Scientist: This site on FliS, a flagellar secretion chaperone from Leptospiraceae, mixes greasy helical surfaces with charged and polar groups. How does a nanobody cover the former while satisfying the latter?

The target is MSLARKTGASAYNEYKANEISTVSQIKLIVMLFDGAIRFLGVAKDNMTPRKYDVVNANIIKTQDIITELLLSLNMEEGKEVANNLLSLYIYLKKRLLEANMRKDKAIIEECIKILGELKHSWEDLEKKEPQAPSQSAGSRPTGISITG

The starting nanobody is QVQLQESGGGLVQAGGSLRLSCAASGRTFSISYVGWYRQAPGKEREFVATILRTDIMDYADSVKGRFTISRDNAKNTVYLQMNSLKPEDTAVYYCAALKRLDAFGDKDTPEDWDYWGQGTQVTVSS

The predicted pose of the binder on its target:
Amino acid sequence: MSLARKTGASAYNEYKANEISTVSQIKLIVMLFDGAIRFLGVAKDNMTPRKYDVVNANIIKTQDIITELLLSLNMEEGKEVANNLLSLYIYLKKRLLEANMRKDKAIIEECIKILGELKHSWEDLEKKEPQAPSQSAGSRPTGISITG
Amino acid sequence: QVQLQESGGGLVQAGGSLRLSCAASGRTFSISYVGWYRQAPGKEREFVATILRTDIMDYADSVKGRFTISRDNAKNTVYLQMNSLKPEDTAVYYCAALKRLDAFGDKDTPEDWDYWGQGTQVTVSS
């Protein structure tokens, strides 16, 4: 049973997925987004000189998560959607580097917004029947489409 | 090829503790995503806990606060520390592993988890 079936045709009572009651790969991806948002929240909330070590650590954790998301892309199966996500992940890594160098809370807020929109798009695929995916409102190159 | 071996199961009285281990062999440290599942007699296999390569963790509601998942990358081993055990925790416990995520995977790709151990019995007596 392929991931495309879980993302594009995921439905209540899918034969193979429901029979094992395992954590799906879409859920693991959503967990990565949720973790990234949580770590950036900690960095944002501790953006003072006395806590820059906390900011640095949490931005690095977020960078590691974005690397995992980047490595998860199957460029052949994902085609243009995968290319758009790759570009967006590279953008986020660059913006987070800048945020950490400048200790710029506004850039962290920008990244949290983008990650939140991506998380929401993946959550919609986990919960819904096959549908034409819509573009994420916070990212021009992203139209998270899990349907083939 | 990765092989998963669970250990640490056994018989324990209610309120007791056990620590399960999931060791990978055949290859080093290629296991990035590990989950623990359990199956009681006559029931479906259910999710217990998972740990991602980035150390993000999640737990089933029934075990939150009692179970702790952790990883020792040097030993290529994932642990499930089970405290305050209840008779309802009696089950065969399985570890499962995924080498990497595949967001747009091949239609011929196997199920969500690439590897499964053979399981270890945990029995909690009242």
């Amino acid at each position: 049973m392929s991931l495309a079936r879980k993302t594009g045709a995921s439905a209540y009572n899918e034969y193979k997925a429901n029979e094992i009651s395992t954590v799906s790969q879409i859920k693991l991806i959503v967990m990565l987004f949720d973790g990234a948002i949580r770590f950036l929240g900690v960095a944002k909330d501790n953006m003072t000189p006395r806590k820059y070590d906390v900011v640095n650590a949490n931005i690095i954790k977020t960078q590691d998560i974005i690397t995992e998301l980047l490595l998860s892309l199957n460029m052949e199966e994902g085609k243009e959607v995968a290319n758009n996500l790759l570009s967006l992940y590279i953008y986020l890594k660059k913006r987070l580097l800048e945020a950490n160098m400048r200790k710029d809370k506004a850039i962290i807020e920008e990244c949290i917004k983008i990650l939140g929109e991506l998380k929401h798009s993946w959550e919609d695929l986990e919960k819904k029947e096959p549908q034409a995916p819509s573009q994420s409102a916070g990212s021009r190159p992203t139209g998270i489409s899990i349907t083939g | 090829q990765v092989q998963l071996q669970e250990s640490g199961g056994g018989l324990v009285q209610a309120g007791g503790s056990l620590r399960l281990s999931c060791a990978a062999s055949g290859r080093t440290f290629s296991i990035s995503y590990v989950g623990w599942y359990r199956q009681a007699p006559g029931k479906e296999r259910e999710f217990v806990a998972t740990i991602l390569r980035t150390d993000i963790m999640d737990y089933a509601d029934s075990v939150k606060g009692r179970f702790t998942i952790s990883r020792d990358n040097a030993k290529n081993t994932v642990y499930l520390q089970m405290n305050s055990l209840k008779p309802e925790d009696t089950a065969v416990y399985y570890c499962a592993a995924l080498k990497r995520l595949d967001a747009f995977g091949d239609k011929d790709t196997p199920e969500d988890w690439d590897y499964w151990g053979q399981g270890t019995q945990v029995t909690v007596s009242s």

Colleague: We can compare variants, each made from the current lead. Their structures and outcomes are model predictions, plausible but unmeasured. Every mutation is in the nanobody, and numbering is sequential along each chain, with no antibody scheme.

Scientist: Asp108 in CDR3 grazes target Ser2. Does phenylalanine in its place weaken predicted binding?

Colleague: Yes, greatly. No reliable binding pose emerges, which so slight a contact doesn't explain.

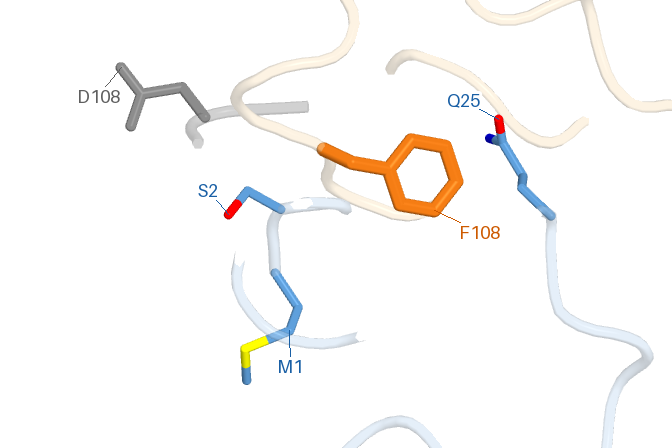
Phenylalanine (orange) in place of Asp108 (gray), overlaid on the lead's pose, with target Met1, Ser2 and Gln25 in blue. In every panel, a dashed line is a polar contact in that particular model; the discussion ignores those that don't recur across predictions.

Scientist: Phe104 in CDR3 nestles among target residues including Leu73, Val81, Ala82, Leu85 and Trp122. What is predicted for methionine in its place?

Colleague: Decline, and a steep one. The nanobody has no dependable placement. Flexible methionine probably fills this hydrophobic pocket less well than a rigid ring.

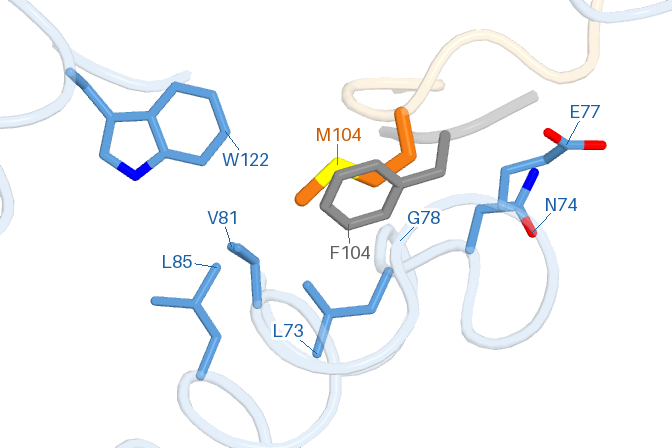
Methionine in place of Phe104, with target Leu73, Val81, Leu85 and Trp122.

Scientist: Gly105 in CDR3 brushes target Asn74. Does alanine in its place compromise predicted binding?

Colleague: Yes, severely, leaving the pose uncertain. The loop may need a backbone shape that glycine adopts more easily.

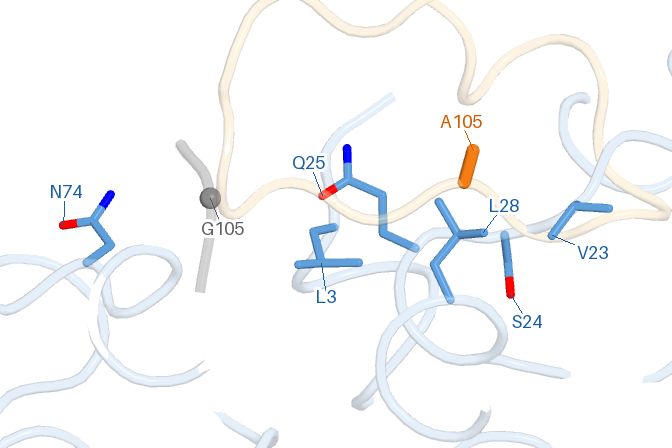
Alanine in place of Gly105, overlaid on the lead's pose, with target Gln25 and Asn74.

Scientist: Asp58 in CDR2 forms a salt bridge with target Lys27 and touches Met31, while CDR3's Leu98 rests against target Gln25. Do glycine in place of Asp58 and aspartate in place of Leu98 weaken predicted binding?

Colleague: Yes, sharply, with no convincing complex. Losing the salt bridge or burying a charge could be responsible, but the pair doesn't separate them.

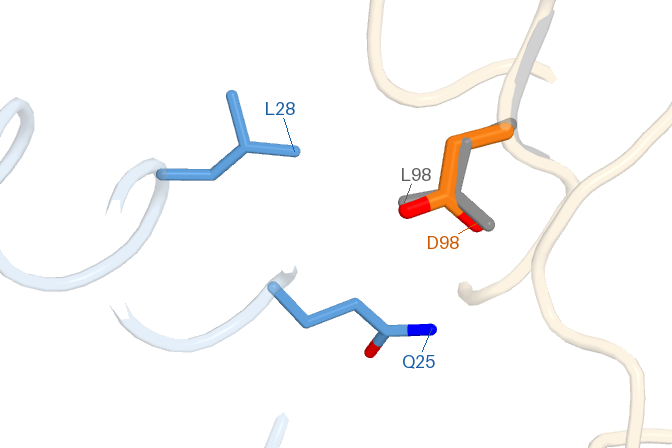
Aspartate in place of Leu98, overlaid on the lead's pose, with target Gln25 and Leu28.

Scientist: Target Glu68 takes a hydrogen bond from CDR1's Tyr33 and a salt bridge from CDR2's Arg53. What is the forecast for leucine in place of Tyr33 plus histidine in place of Arg53?

Colleague: A large decline, without a settled pose. Leucine lacks the hydroxyl and histidine is mostly neutral, so that carboxylate may lose both partners.

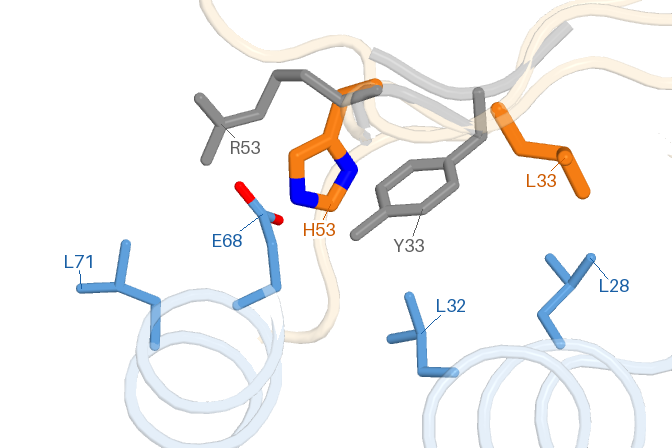
Leucine in place of Tyr33 and histidine in place of Arg53, overlaid on the lead's pose, with target Glu68.

Scientist: Leu101 in CDR3 lies against target Gln25 and Leu28. Does valine in its place, with tyrosine in place of the pocket-filling Phe104, compromise modelled binding?

Colleague: Yes, badly, and no trustworthy arrangement appears. Burying a hydroxyl may be costly, though the shorter valine could also be responsible.

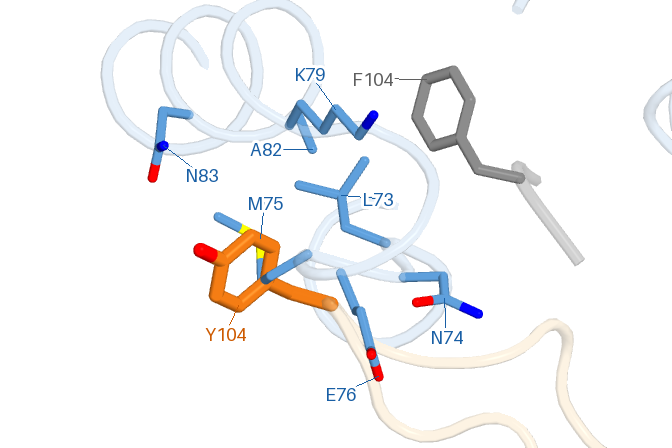
Tyrosine in place of Phe104, overlaid on the lead's pose, with target Leu73, Asn74 and Ala82.

Scientist: Lys107 in CDR3 has no consistent target contact. Is leucine in its place expected to make a weaker binder?

Colleague: Yes, far weaker, with the pose unresolved. Contacts offer no explanation. The starting design remains the current lead.

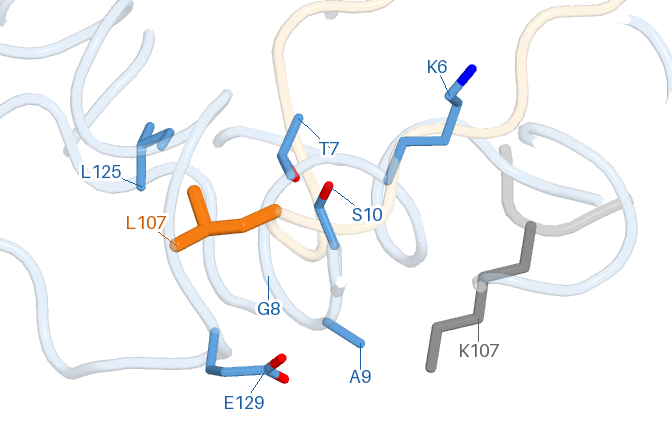
Leucine in place of Lys107, overlaid on the lead's pose, with target Lys6, Leu125 and Glu129.

Scientist: Asp102 in CDR3 hydrogen-bonds through its backbone to target Gln25. What is predicted for arginine in its place?

Colleague: Improvement, so this becomes the current lead. The backbone bond persists as the pose shifts. Binder Phe47 moves from target Val23 to Lys27, binder Lys107 meets target Glu19, and binder Asp112 hydrogen-bonds to target Thr22, while framework Tyr37 loses its contacts. Reversing a charge in this acidic loop may help it settle.

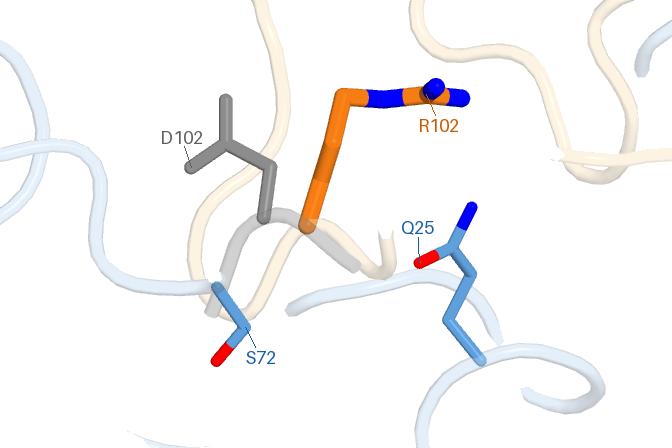
Arginine in place of Asp102, with the earlier binder overlaid on the new pose beside target Gln25 and Ser72.

Scientist: Asp106 in CDR3 has no lasting target partner. Does serine in its place compromise predicted binding?

Colleague: No, it roughly matches the current lead, which stays. Serine skims target Glu77. The shifted pose gains a hydrogen bond from binder Arg100 to target Leu71's backbone but loses the new contacts with target Glu19 and Thr22, perhaps an even trade.

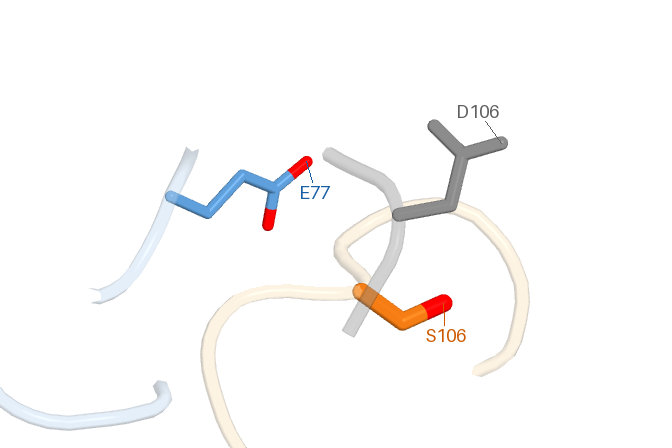
Serine in place of Asp106, with the earlier binder overlaid on the new pose beside target Glu77.

Scientist: Glu111 in CDR3 makes a backbone hydrogen bond to target Gln25. Does glutamine in its place weaken predicted binding?

Colleague: No, it strengthens it and is carried forward. The pose shifts, glutamine only grazes target Thr22, and binder Leu98 settles against target Gln25. Removing negative charge may help, since the contacts alone don't explain the gain.

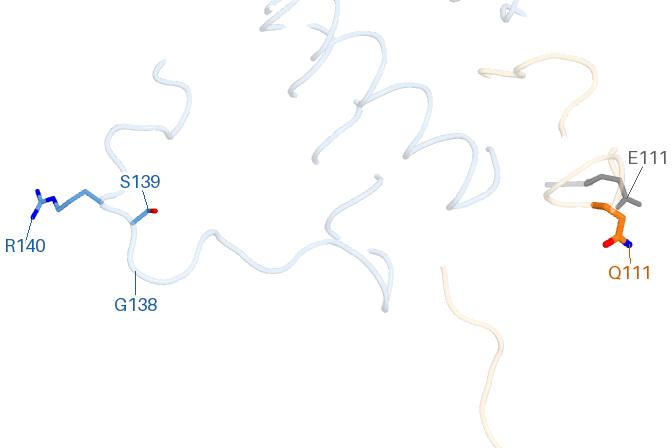
Glutamine in place of Glu111, with target Gly138, Ser139 and Arg140.

Scientist: In CDR3, Ala103 shares a backbone hydrogen bond with target Ser72 and touches target Trp122, while binder Asp112 rests on target Thr22. What is the forecast for valine in place of Ala103 plus histidine in place of Asp112?

Colleague: Decline. Valine adds target Ile29 and a backbone bond to Asn74, and histidine meets target Val23 and Ser24. But the pose shifts, and binder Leu101 leaves target Ile29 and Ser72. Either bulkier residue might displace the loop.

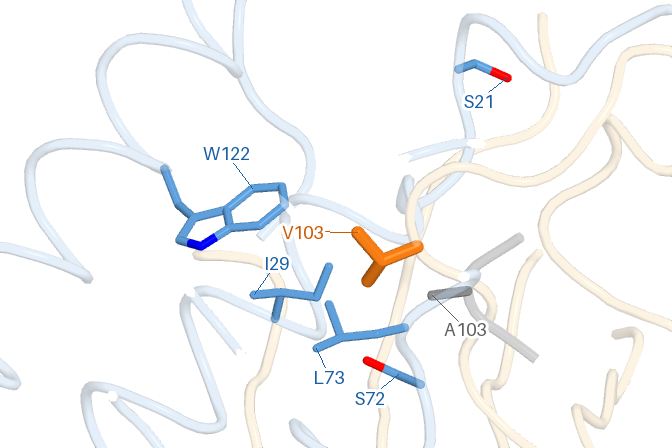
Valine in place of Ala103, with target Ile29, Ser72 and Trp122.

Scientist: Does phenylalanine in place of Ala103, beside target Ser72 and Trp122, compromise predicted binding on its own?

Colleague: Yes, it does. The ring reaches target Ala11 and Ile29, but in the shifted pose binder Phe104 loses target Leu73 and Ala82. Bulk here seems to unseat the neighbouring ring.

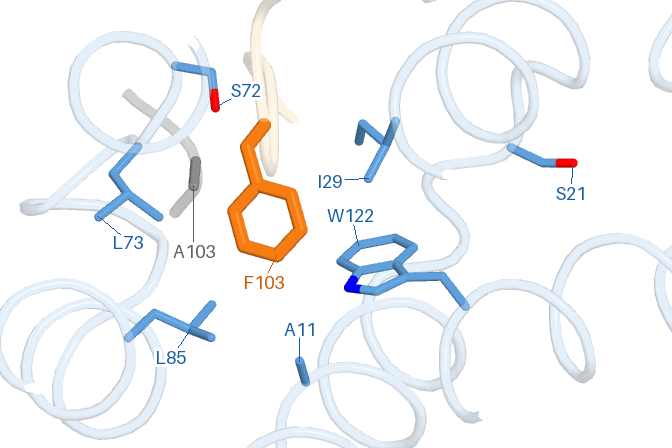
Phenylalanine in place of Ala103, with target Ala11, Ile29, Ser72 and Trp122.

Scientist: Binder Arg102 lies against target Gln25 and bonds to it through the backbone. Does restoring aspartate in its place weaken predicted binding?

Colleague: Yes. Aspartate keeps that bond and adds one to target Asn74, yet binder Leu101 loses target Ile29 and Ser72. Arginine wins in both backgrounds, possibly through charge or loop positioning.

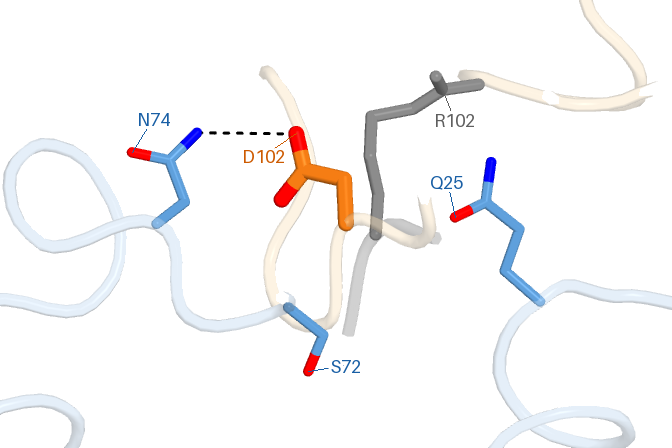
Aspartate in place of Arg102, with the earlier binder overlaid on the new pose beside target Gln25, Ser72 and Asn74.

Scientist: Binder Asp58 pairs with target Lys27, and binder Ala103 adjoins target Ser72 and Trp122. What is predicted for glutamine in place of Asp58 plus serine in place of Ala103?

Colleague: Decline. Serine adds a hydrogen bond to target Ser72 but leaves Trp122. The salt bridge disappears, and the shift costs CDR2 some packing against target Met31 and Ile65. Either mutation could be responsible.

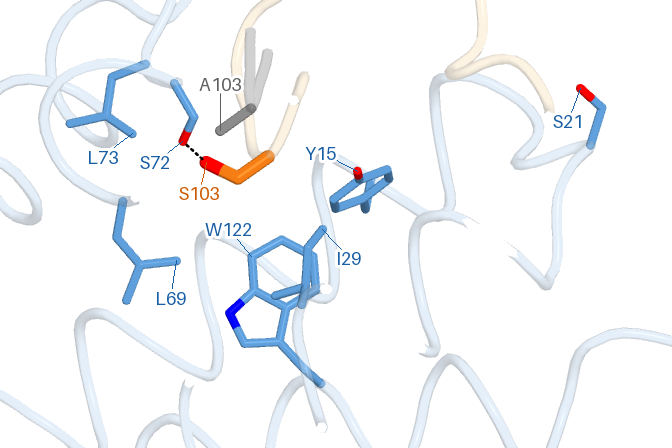
Serine in place of Ala103, with target Ile29, Ser72 and Trp122.

Scientist: Thr54 in CDR2 touches target Ile65, and binder Asp106 now brushes target Asn74 and Glu77. Do phenylalanine in place of Thr54 and glycine in place of Asp106 compromise predicted binding?

Colleague: No, they improve it, and both are kept. The ring spans target Phe39, Asp64 and Ile65, while glycine skims target Glu77. Binder Ala103 gains a backbone bond with target Asn74. Broader hydrophobic cover, less repulsion near target Glu77, or both may contribute.

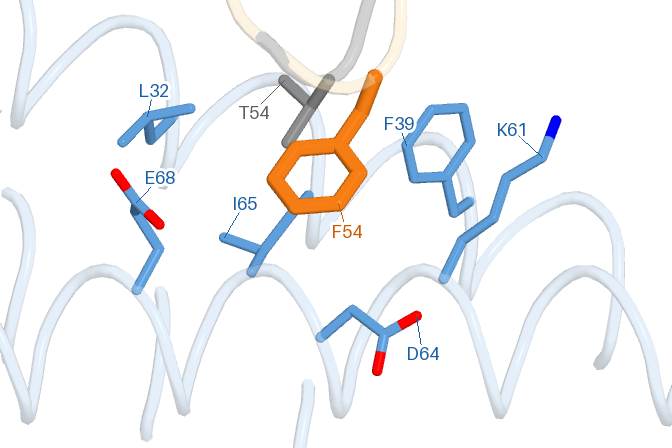
Phenylalanine in place of Thr54, with the earlier binder overlaid on the new pose beside target Phe39, Asp64 and Ile65.

Scientist: Which design is best overall?

Colleague: The one combining Phe54, Arg102, Gly106 and Gln111. It is predicted to bind far better than the start, with a confidently modelled interface.

Its sequence is QVQLQESGGGLVQAGGSLRLSCAASGRTFSISYVGWYRQAPGKEREFVATILRFDIMDYADSVKGRFTISRDNAKNTVYLQMNSLKPEDTAVYYCAALKRLRAFGGKDTPQDWDYWGQGTQVTVSS

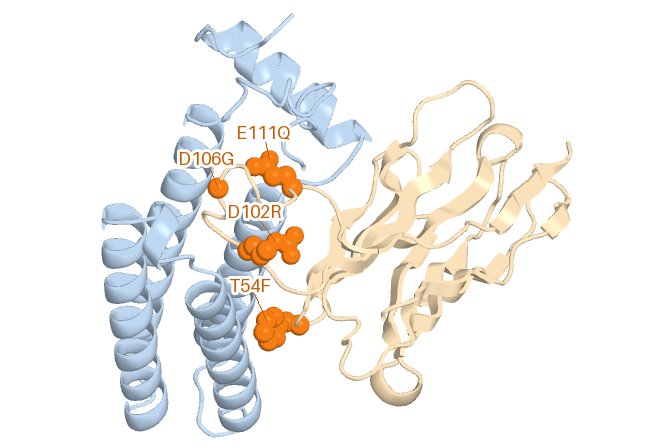
The final complex, with the target pale blue, the binder pale orange and side chains that differ from the start as orange spheres.

Scientist: So what does this target want from a binder?

Colleague: The predictions favor two hydrophobic anchors. Binder Phe104 fills the pocket around target Leu73, Val81, Leu85 and Trp122, while binder Leu52, Phe54 and Ile56 cover target Met31, Leu32, Phe39 and Ile65. Binder Tyr33 and Arg53 supply a hydrogen bond and a positive charge for target Glu68, and binder Leu98 and Leu101 add packing around target Gln25 and Leu28.

In CDR3, they favor small residues at 103 and 105, specifically alanine and glycine, with arginine at 102 and glutamine at 111 over the acidic alternatives. They disfavor methionine at 104, bulk at 103, and the greasy replacements at 107 and 108. Replacing binder Asp58 also looks risky, though that evidence comes only from paired mutations. Avoid adding local contacts at the expense of neighbouring packing.